Client: How does a small helical binder grip a surface where leucines and isoleucines lie among charged side chains and exposed backbone? The target is a YkgJ family cysteine cluster protein from Entomospira.

Target sequence: MKKFYDQGLHFHCTQCSQCCRGDSGYVFLSKEDIDRITAHLQMSQEDFLTQHARTVAHGNALRISLLEVAESDGQMRCEFWKDGCSIYSARPSQCRTYPFWSSILASQANWNLEAEHCPGINLTDAKLYHKDEIENLLANHPEERLIQIKP

Starting 64-residue minibinder: QPTEAELDREEFLRLFRRLREFAREQERSRGRRGRYSRAEKPVFLRVTKLYFKLQEEEEEEEQQ

Computed backbone of the complex, before any changes:
């Protein structure tokens, strides 16, 4: 099946922080994400979960998300954003694979809408991600790798 | 006599139900910023420990 990205897509993270701030949202975690973050922060998994995570009901399961902080203007920010992402090198897979998510890549229209919010999408002189790279990134952010605590 | 795994699964299911109710109550209170309350935190930690323990045991059984 032909995809709108058959010729590739340009992207470069400008670290503008727009994905870390604004409307309330979730950053869902895999076990691998927790391992990476805790190694970076040099803390135990128990301490990390206590201080930096919460459960979120999602369908018949519970997911684990990072925390967010309300700013005085009503905007929300990721707890780890303090004039930039303080854990950038250890970012969760959700953040590391952005914008190459199935929802964003579902159509040219979805990609164009995302470009209105991220200055790195379609940026002139940015790296061209070829179709095979894009599809590899899609495979590295599957919902089944997220922690989904079920009965 | 029940096995350790059967007891862990029973405890997991009991605490999972409590944790899901906490999560739904948090959503109803309009707060997504929620830090765990004193009542929620120990349940969250125990549920995650049991979840990972039970998952690890299932993986070991599949390799045998």
């Amino acid at each position: 099946m032909k995809k709108f990205y058959d010729q590739g897509l340009h992207f470069h993270c400008t670290q503008c922080s727009q994905c870390c701030r604004g409307d309330s949202g979730y950053v869902f975690l895999s076990k691998e994400d927790i391992d990476r973050i805790t190694a970076h922060l040099q803390m135990s998994q128990e301490d990390f979960l206590t201080q930096h995570a919460r459960t979120v009901a999602h369908g018949n399961a519970l997911r684990i998300s990072l925390l967010e902080v309300a700013e005085s203007d009503g905007q929300m920010r990721c707890e780890f954003w303090k004039d930039g992402c303080s854990i950038y090198s250890a970012r969760p897979s959700q953040c590391r694979t952005y914008p190459f998510w199935s929802s964003i890549l579902a159509s040219q229209a979805n990609w164009n809408l995302e470009a209105e919010h991220c200055p790195g999408i379609n940026l002139t002189d940015a790296k061209l991600y070829h179709k095979d790279e894009i599809e590899n990134l899609l495979a590295n952010h599957p919902e089944e790798r997220l922690i989904q605590i079920k009965p | 006599q029940p096995t350790e795994a059967e007891l862990d699964r029973e405890e997991f299911l009991r605490l999972f139900r409590r944790l899901r109710e906490f999560a739904r109550e948090q959503e109803r209170s309009r707060g997504r910023r929620g830090r765990y309350s004193r009542a929620e935190k120990p349940v969250f930690l125990r549920v995650t420990k049991l979840y990972f323990k039970l998952q690890e045991e299932e993986e070991e059984e599949e390799q045998q």

Consultant: Its two helices and connecting loop must cover greasy patches without stranding polar groups away from water. Every structure and outcome here is computed, and none is measured in a lab.

Client: The first mutant changes Y to F at position 51, in the binder's second helix. The tyrosine lies against target I149 and hydrogen-bonds to the Q148 backbone. Is it predicted to outperform the start, our baseline?

Consultant: No, it's on par, so tyrosine stays. Phenylalanine keeps the packing without the hydrogen bond, which suggests that bond adds little.

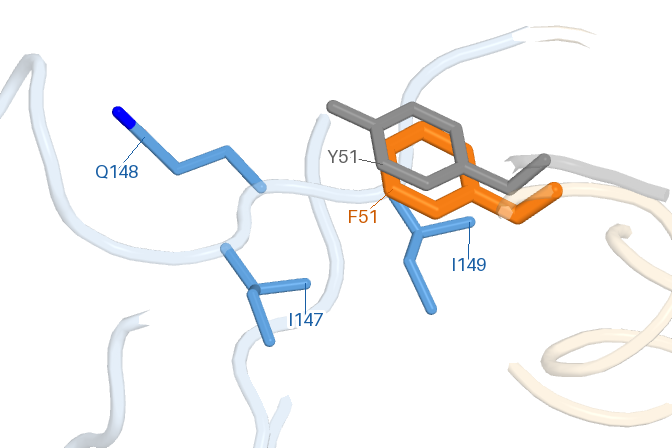
Y to F at position 51 near target Q148 and I149, with the old side chain gray, the new orange and target residues blue. These views use one predicted model apiece and draw its polar contacts as dashes; the discussion ignores those that don't recur across predictions.

Client: Take R to G at position 33 with T to V at position 48. The loop arginine contacts target M76; the threonine grazes target L49, I64 and I149. Does this compromise predicted binding?

Consultant: No, it's a large improvement and becomes the baseline. G33 makes a backbone-to-backbone hydrogen bond with target E68, and V48 settles against target L49. Valine probably suits those greasy neighbours better than a hydroxyl does, though neither edit is isolated.

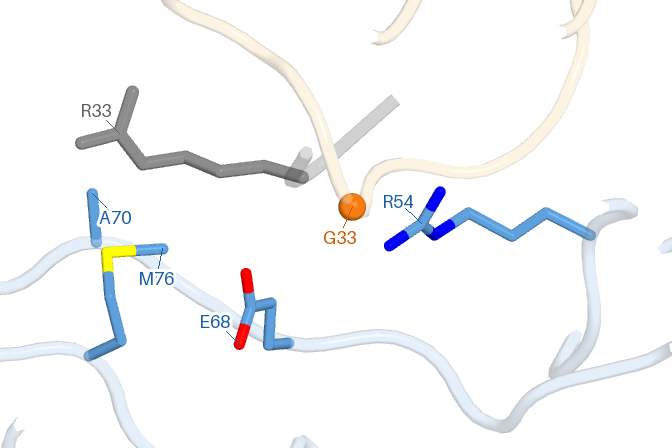
R to G at position 33, near target E68 and M76.

Client: How would you classify A to S at position 23, in the first helix? Alanine only brushes target T55, A57 and L62.

Consultant: Neutral in the prediction, so it isn't kept. Serine hydrogen-bonds to target T55's side chain and backbone, perhaps just repaying the cost of leaving water.

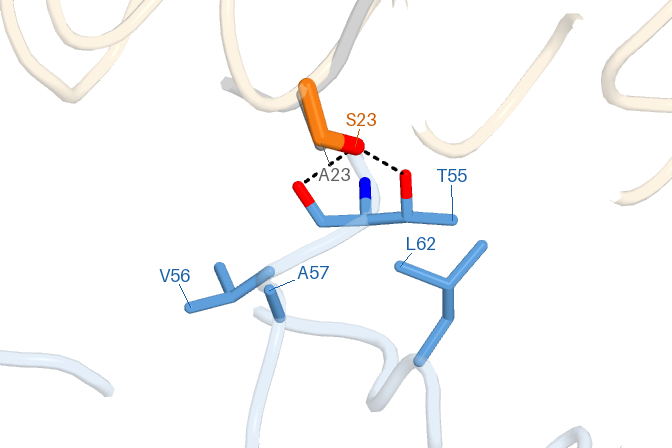
A to S at position 23, near target T55 and L62.

Client: Is G to R at position 33 with F to Y at position 44 an improvement? Glycine bonds to target E68's backbone; phenylalanine covers target L49, A53, R54 and T55.

Consultant: No, predicted binding is level, and the baseline stands. R33 gains a salt bridge to target E68 and a hydrogen bond to target S24, while Y44 bonds to the target backbone at L49 and A53. These may merely replace the contacts given up.

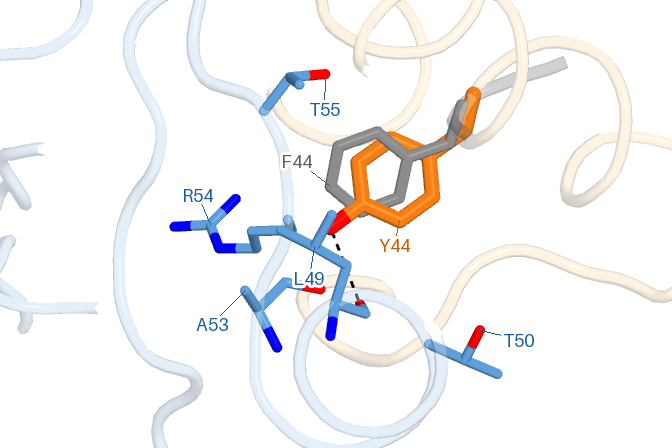
F to Y at position 44, near target L49 and A53.

Client: Consider F to R at position 16 with E to S at position 27. Phenylalanine contacts target L62, I149, K150 and P151; glutamate hydrogen-bonds to target Y26. Would you agree this should bind better?

Consultant: I disagree; it's predicted to bind far worse. R16 finds backbone hydrogen bonds but leaves target L62, and S27 has no lasting contact. Either loss could be responsible.

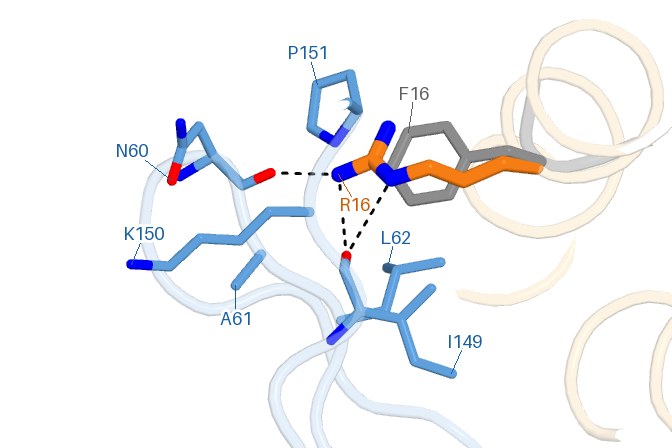
F to R at position 16, near target L62 and I149.

Client: Will L to N at position 45 with V to L at position 48 engage more strongly? Both old residues touch target L49, and the leucine also meets target E46 and T50.

Consultant: No, far less strongly by prediction. No reliable pose emerges, so lost hydrophobic cover and crowding are only guesses.

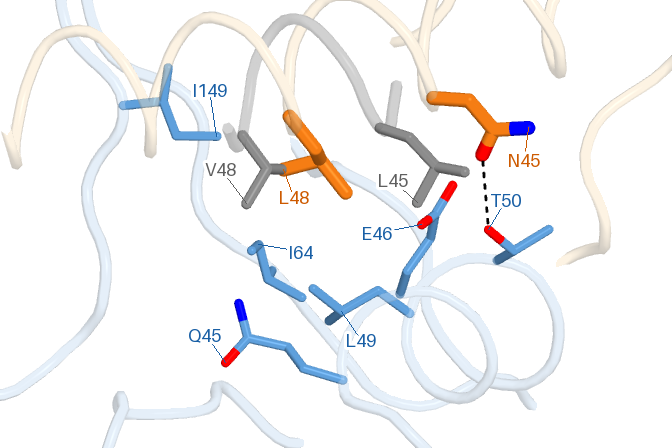
L to N at position 45 and V to L at position 48, near target E46 and L49.

Client: Does K to M at position 41 outperform the baseline? This second-helix lysine rests on target T50.

Consultant: It does in the model, and it's carried forward. Methionine also rests on T50, plausibly at less cost because it has no charge to shield from water. Elsewhere, binder E27 gains packing against target Y26, and binder R32 hydrogen-bonds to target S24.

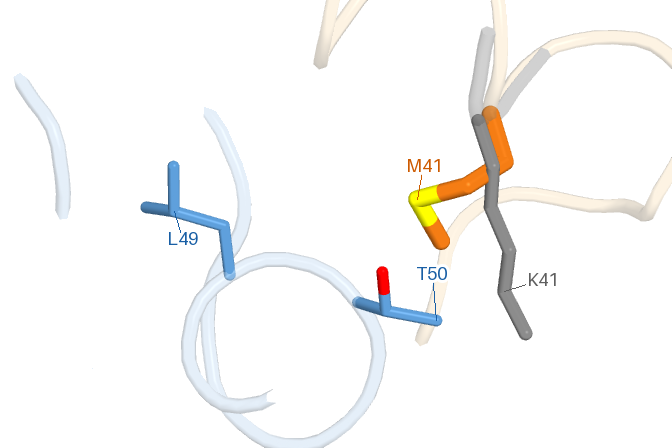
K to M at position 41, near target L49 and T50.

Client: Does F to L at position 12 with R to H at position 35 compromise binding? Phenylalanine covers target I149 through P151; arginine meets target L67 and the Q51 backbone.

Consultant: Yes, predicted binding weakens. H35 preserves arginine's contacts, whereas L12 scarcely reaches target I149, making the missing ring the likelier cause.

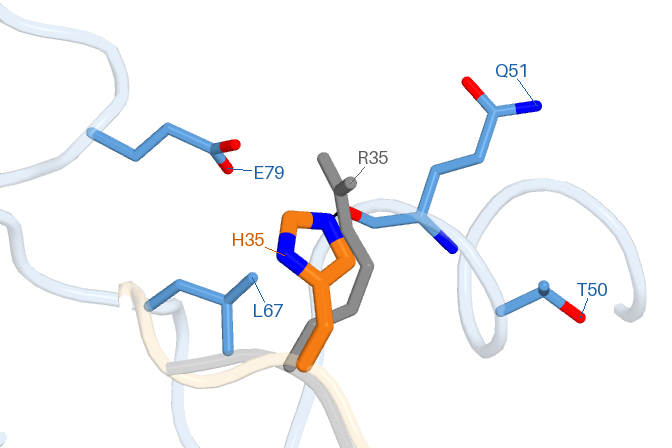
R to H at position 35, near target Q51 and L67.

Client: On this baseline, how do you classify Y to F at position 51? Tyrosine lies against target Q148 and I149, with its hydrogen bond intact.

Consultant: Neutral again by prediction, and not adopted. The ring keeps both neighbours, so the hydroxyl looks dispensable.

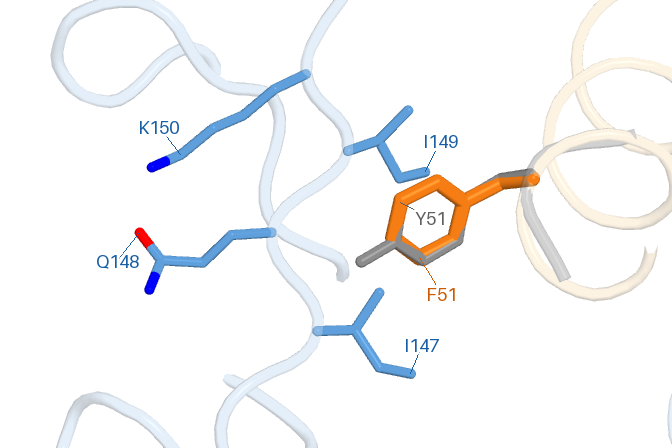
Y to F at position 51, near target I147 through K150.

Client: Is R to D at position 24 with V to I at position 48 an improvement? Arginine touches target A57, and valine target L49.

Consultant: No, it's modelled as on par. I48 adds target I64 while D24 nearly loses target A57; the effects may cancel, or both be small.

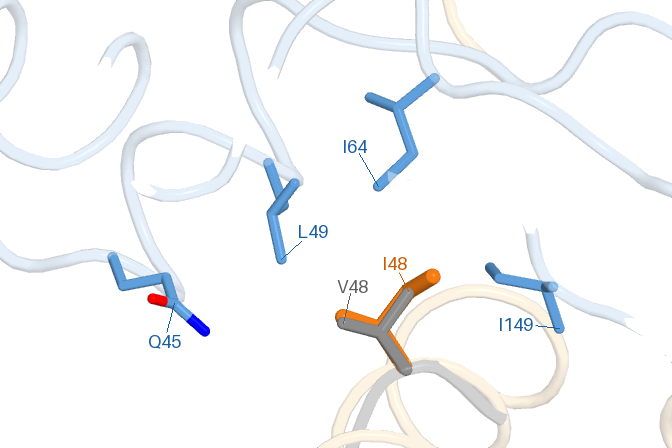
V to I at position 48, near target L49 and I64.

Client: Suppose I claim L to I at position 13 with F to Y at position 16 binds better. Both old residues contact target P151, and the ring also meets target L62, I149 and K150.

Consultant: I'd disagree; expected binding is about equal. I13 only skims target P151, while Y16 bonds to target N60's backbone and retains most ring contacts, which probably matter more.

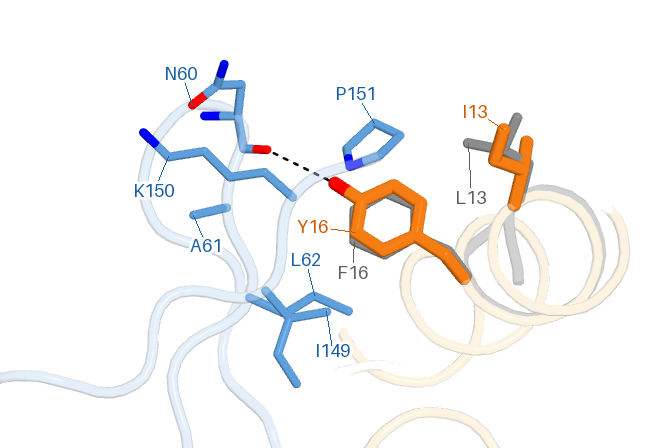
L to I at position 13 and F to Y at position 16, near target N60 and P151.

Client: Will V to E at position 48, where valine sits against target L49, strengthen the grip?

Consultant: No, the predicted grip is far weaker, with no dependable pose. Burying a charge among hydrophobic residues is the likely problem.

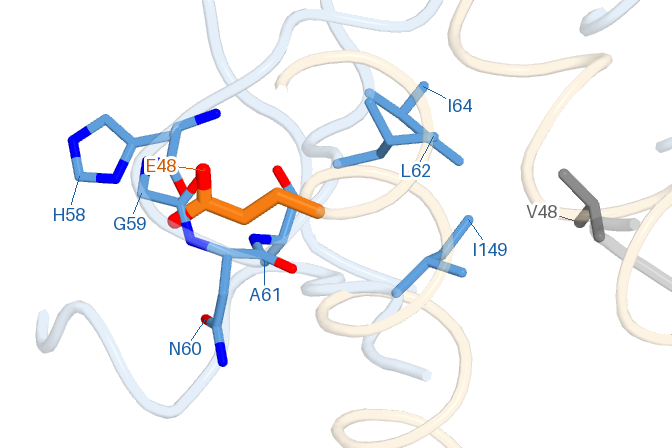
V to E at position 48, laid onto the earlier design's pose, with target L62, I64 and I149.

Client: Does G to S at position 34 with M to F at position 41 beat the baseline? Glycine lightly brushes target R54, L67 and E68; methionine contacts target T50.

Consultant: No, it's predicted to fall far short. F41 still meets target T50, but binder G33 loses its bond to target E68. The loop may need glycine's flexibility, or the ring may be too bulky.

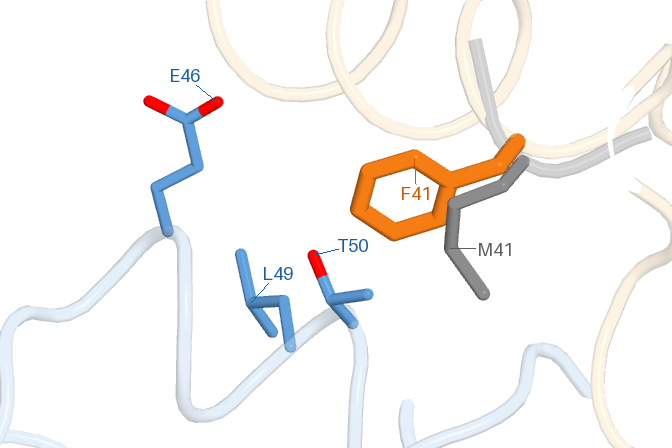
M to F at position 41, near target E46 and T50.

Client: Does E to Y at position 27 compromise binding? Glutamate hydrogen-bonds to and lies against target Y26, and forms a salt bridge with target R54.

Consultant: Yes, computed binding drops. Tyrosine hardly reaches target Y26 and cannot supply the negative charge, which probably explains the loss.

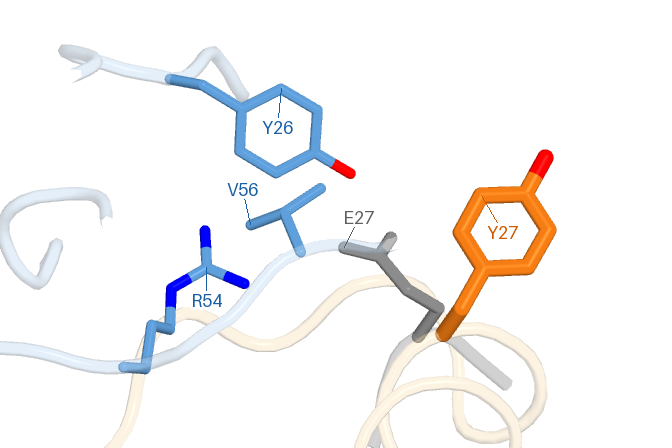
E to Y at position 27, near target Y26 and R54.

Client: Classify G to Y at position 34 with F to Y at position 52. Glycine grazes target R54, L67 and E68; phenylalanine contacts target K31 and I147.

Consultant: Detrimental, as modelled. Y52 loses target I147, Y34 only brushes target L67, and binder G33's backbone bond disappears again, hinting that side chains at 34 disturb the loop.

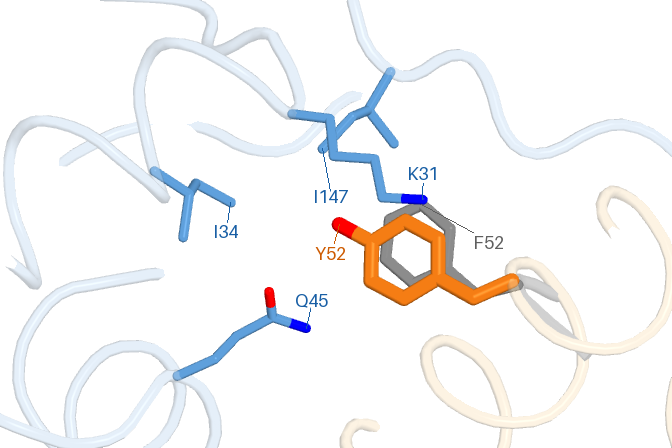
F to Y at position 52, near target K31 and I147.

Client: Is L to R at position 19 with E to A at position 27 an improvement? Leucine sits on target T55 and L62; glutamate engages target Y26 and R54.

Consultant: No, it's a large predicted step backward, without a trustworthy pose. Putting charge at a packing position and removing a salt bridge could both hurt.

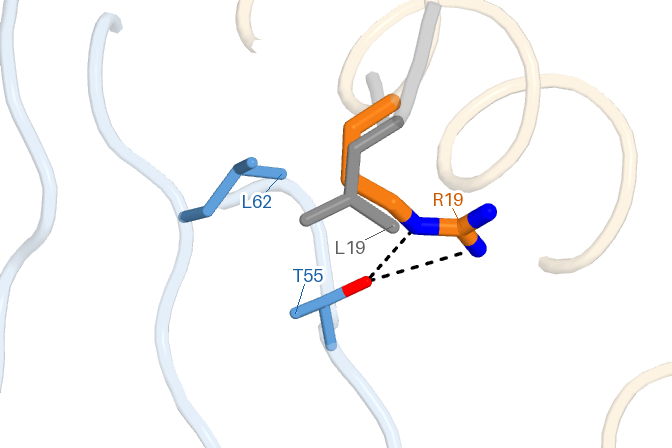
L to R at position 19, near target T55 and L62.

Client: Agree or disagree: L to E at position 13 with Q to L at position 26 binds better? Leucine touches target P151; glutamine hydrogen-bonds to target R54.

Consultant: Agree, it's predicted to bind better and becomes the baseline. L26 leans on target R54, binder G31's backbone bonds to that arginine, and binder E27 bonds to target A57's backbone. E13 has no stable contact, so leucine against arginine's hydrocarbon stem is the likelier contributor, though it isn't tried alone.

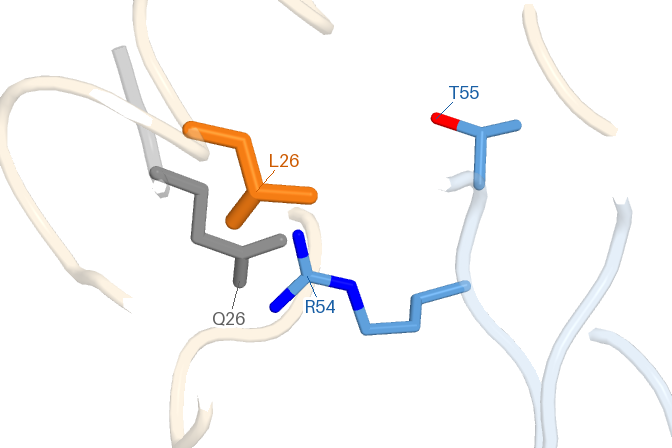
Q to L at position 26, near target R54 and T55.

Client: Will L to V at position 19, where leucine now contacts target L62, engage more strongly?

Consultant: No, predicted engagement is far weaker. Valine still touches target L62, but binder A23, L26 and E27 lose their contacts with target L62, R54 and A57, respectively. The shorter, branched side chain may shift the helix.

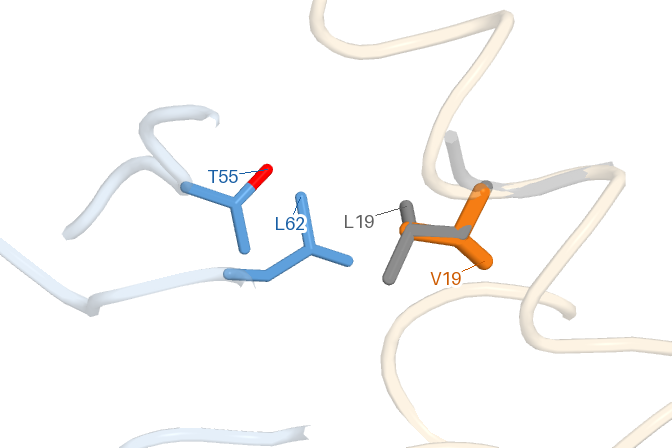
L to V at position 19, near target T55 and L62.

Client: Which design comes out best overall?

Consultant: The one carrying E13, L26, G33, M41 and V48, predicted to bind far better than the start, with a confidently modelled interface.

Final sequence: QPTEAELDREEFERLFRRLREFARELERSRGRGGRYSRAEMPVFLRVVKLYFKLQEEEEEEEQQ

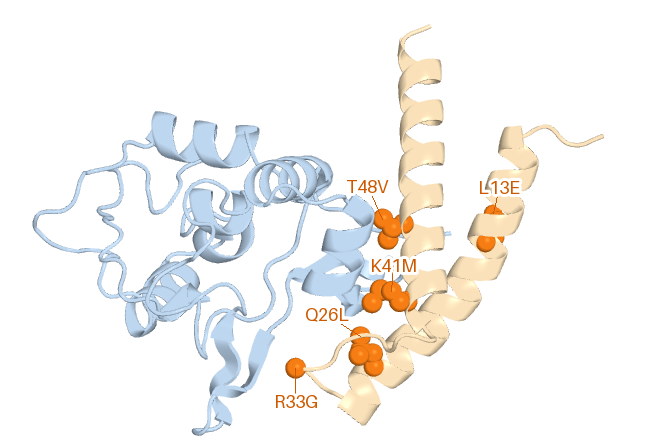
The final complex, with the target pale blue, the binder pale orange and side chains that differ from the start as orange spheres.

Client: So what does this target want from a binder?

Consultant: The predictions favor hydrophobic faces on both helices. On the first, binder F12 and F16 cover the target's I149 region, leucine at 19 meets target L62, and leucine at 26 meets target R54, beside a hydrogen-bonding glutamate at 27. On the second, they favor methionine at 41 against target T50, with a ring at 44, leucine at 45 and valine or isoleucine at 48 around target L49. Rings at 51 and 52 cover target I147 through I149. The loop contributes backbone hydrogen bonds, apparently helped by glycine at 34.

They argue against charge at binder position 48, shortening 19 and replacing glutamate at 27. Paired edits also cast doubt on arginine at 16 or 19 and on losing the ring at 12. Extra hydrogen bonds from added hydroxyls bring no evident predicted gain.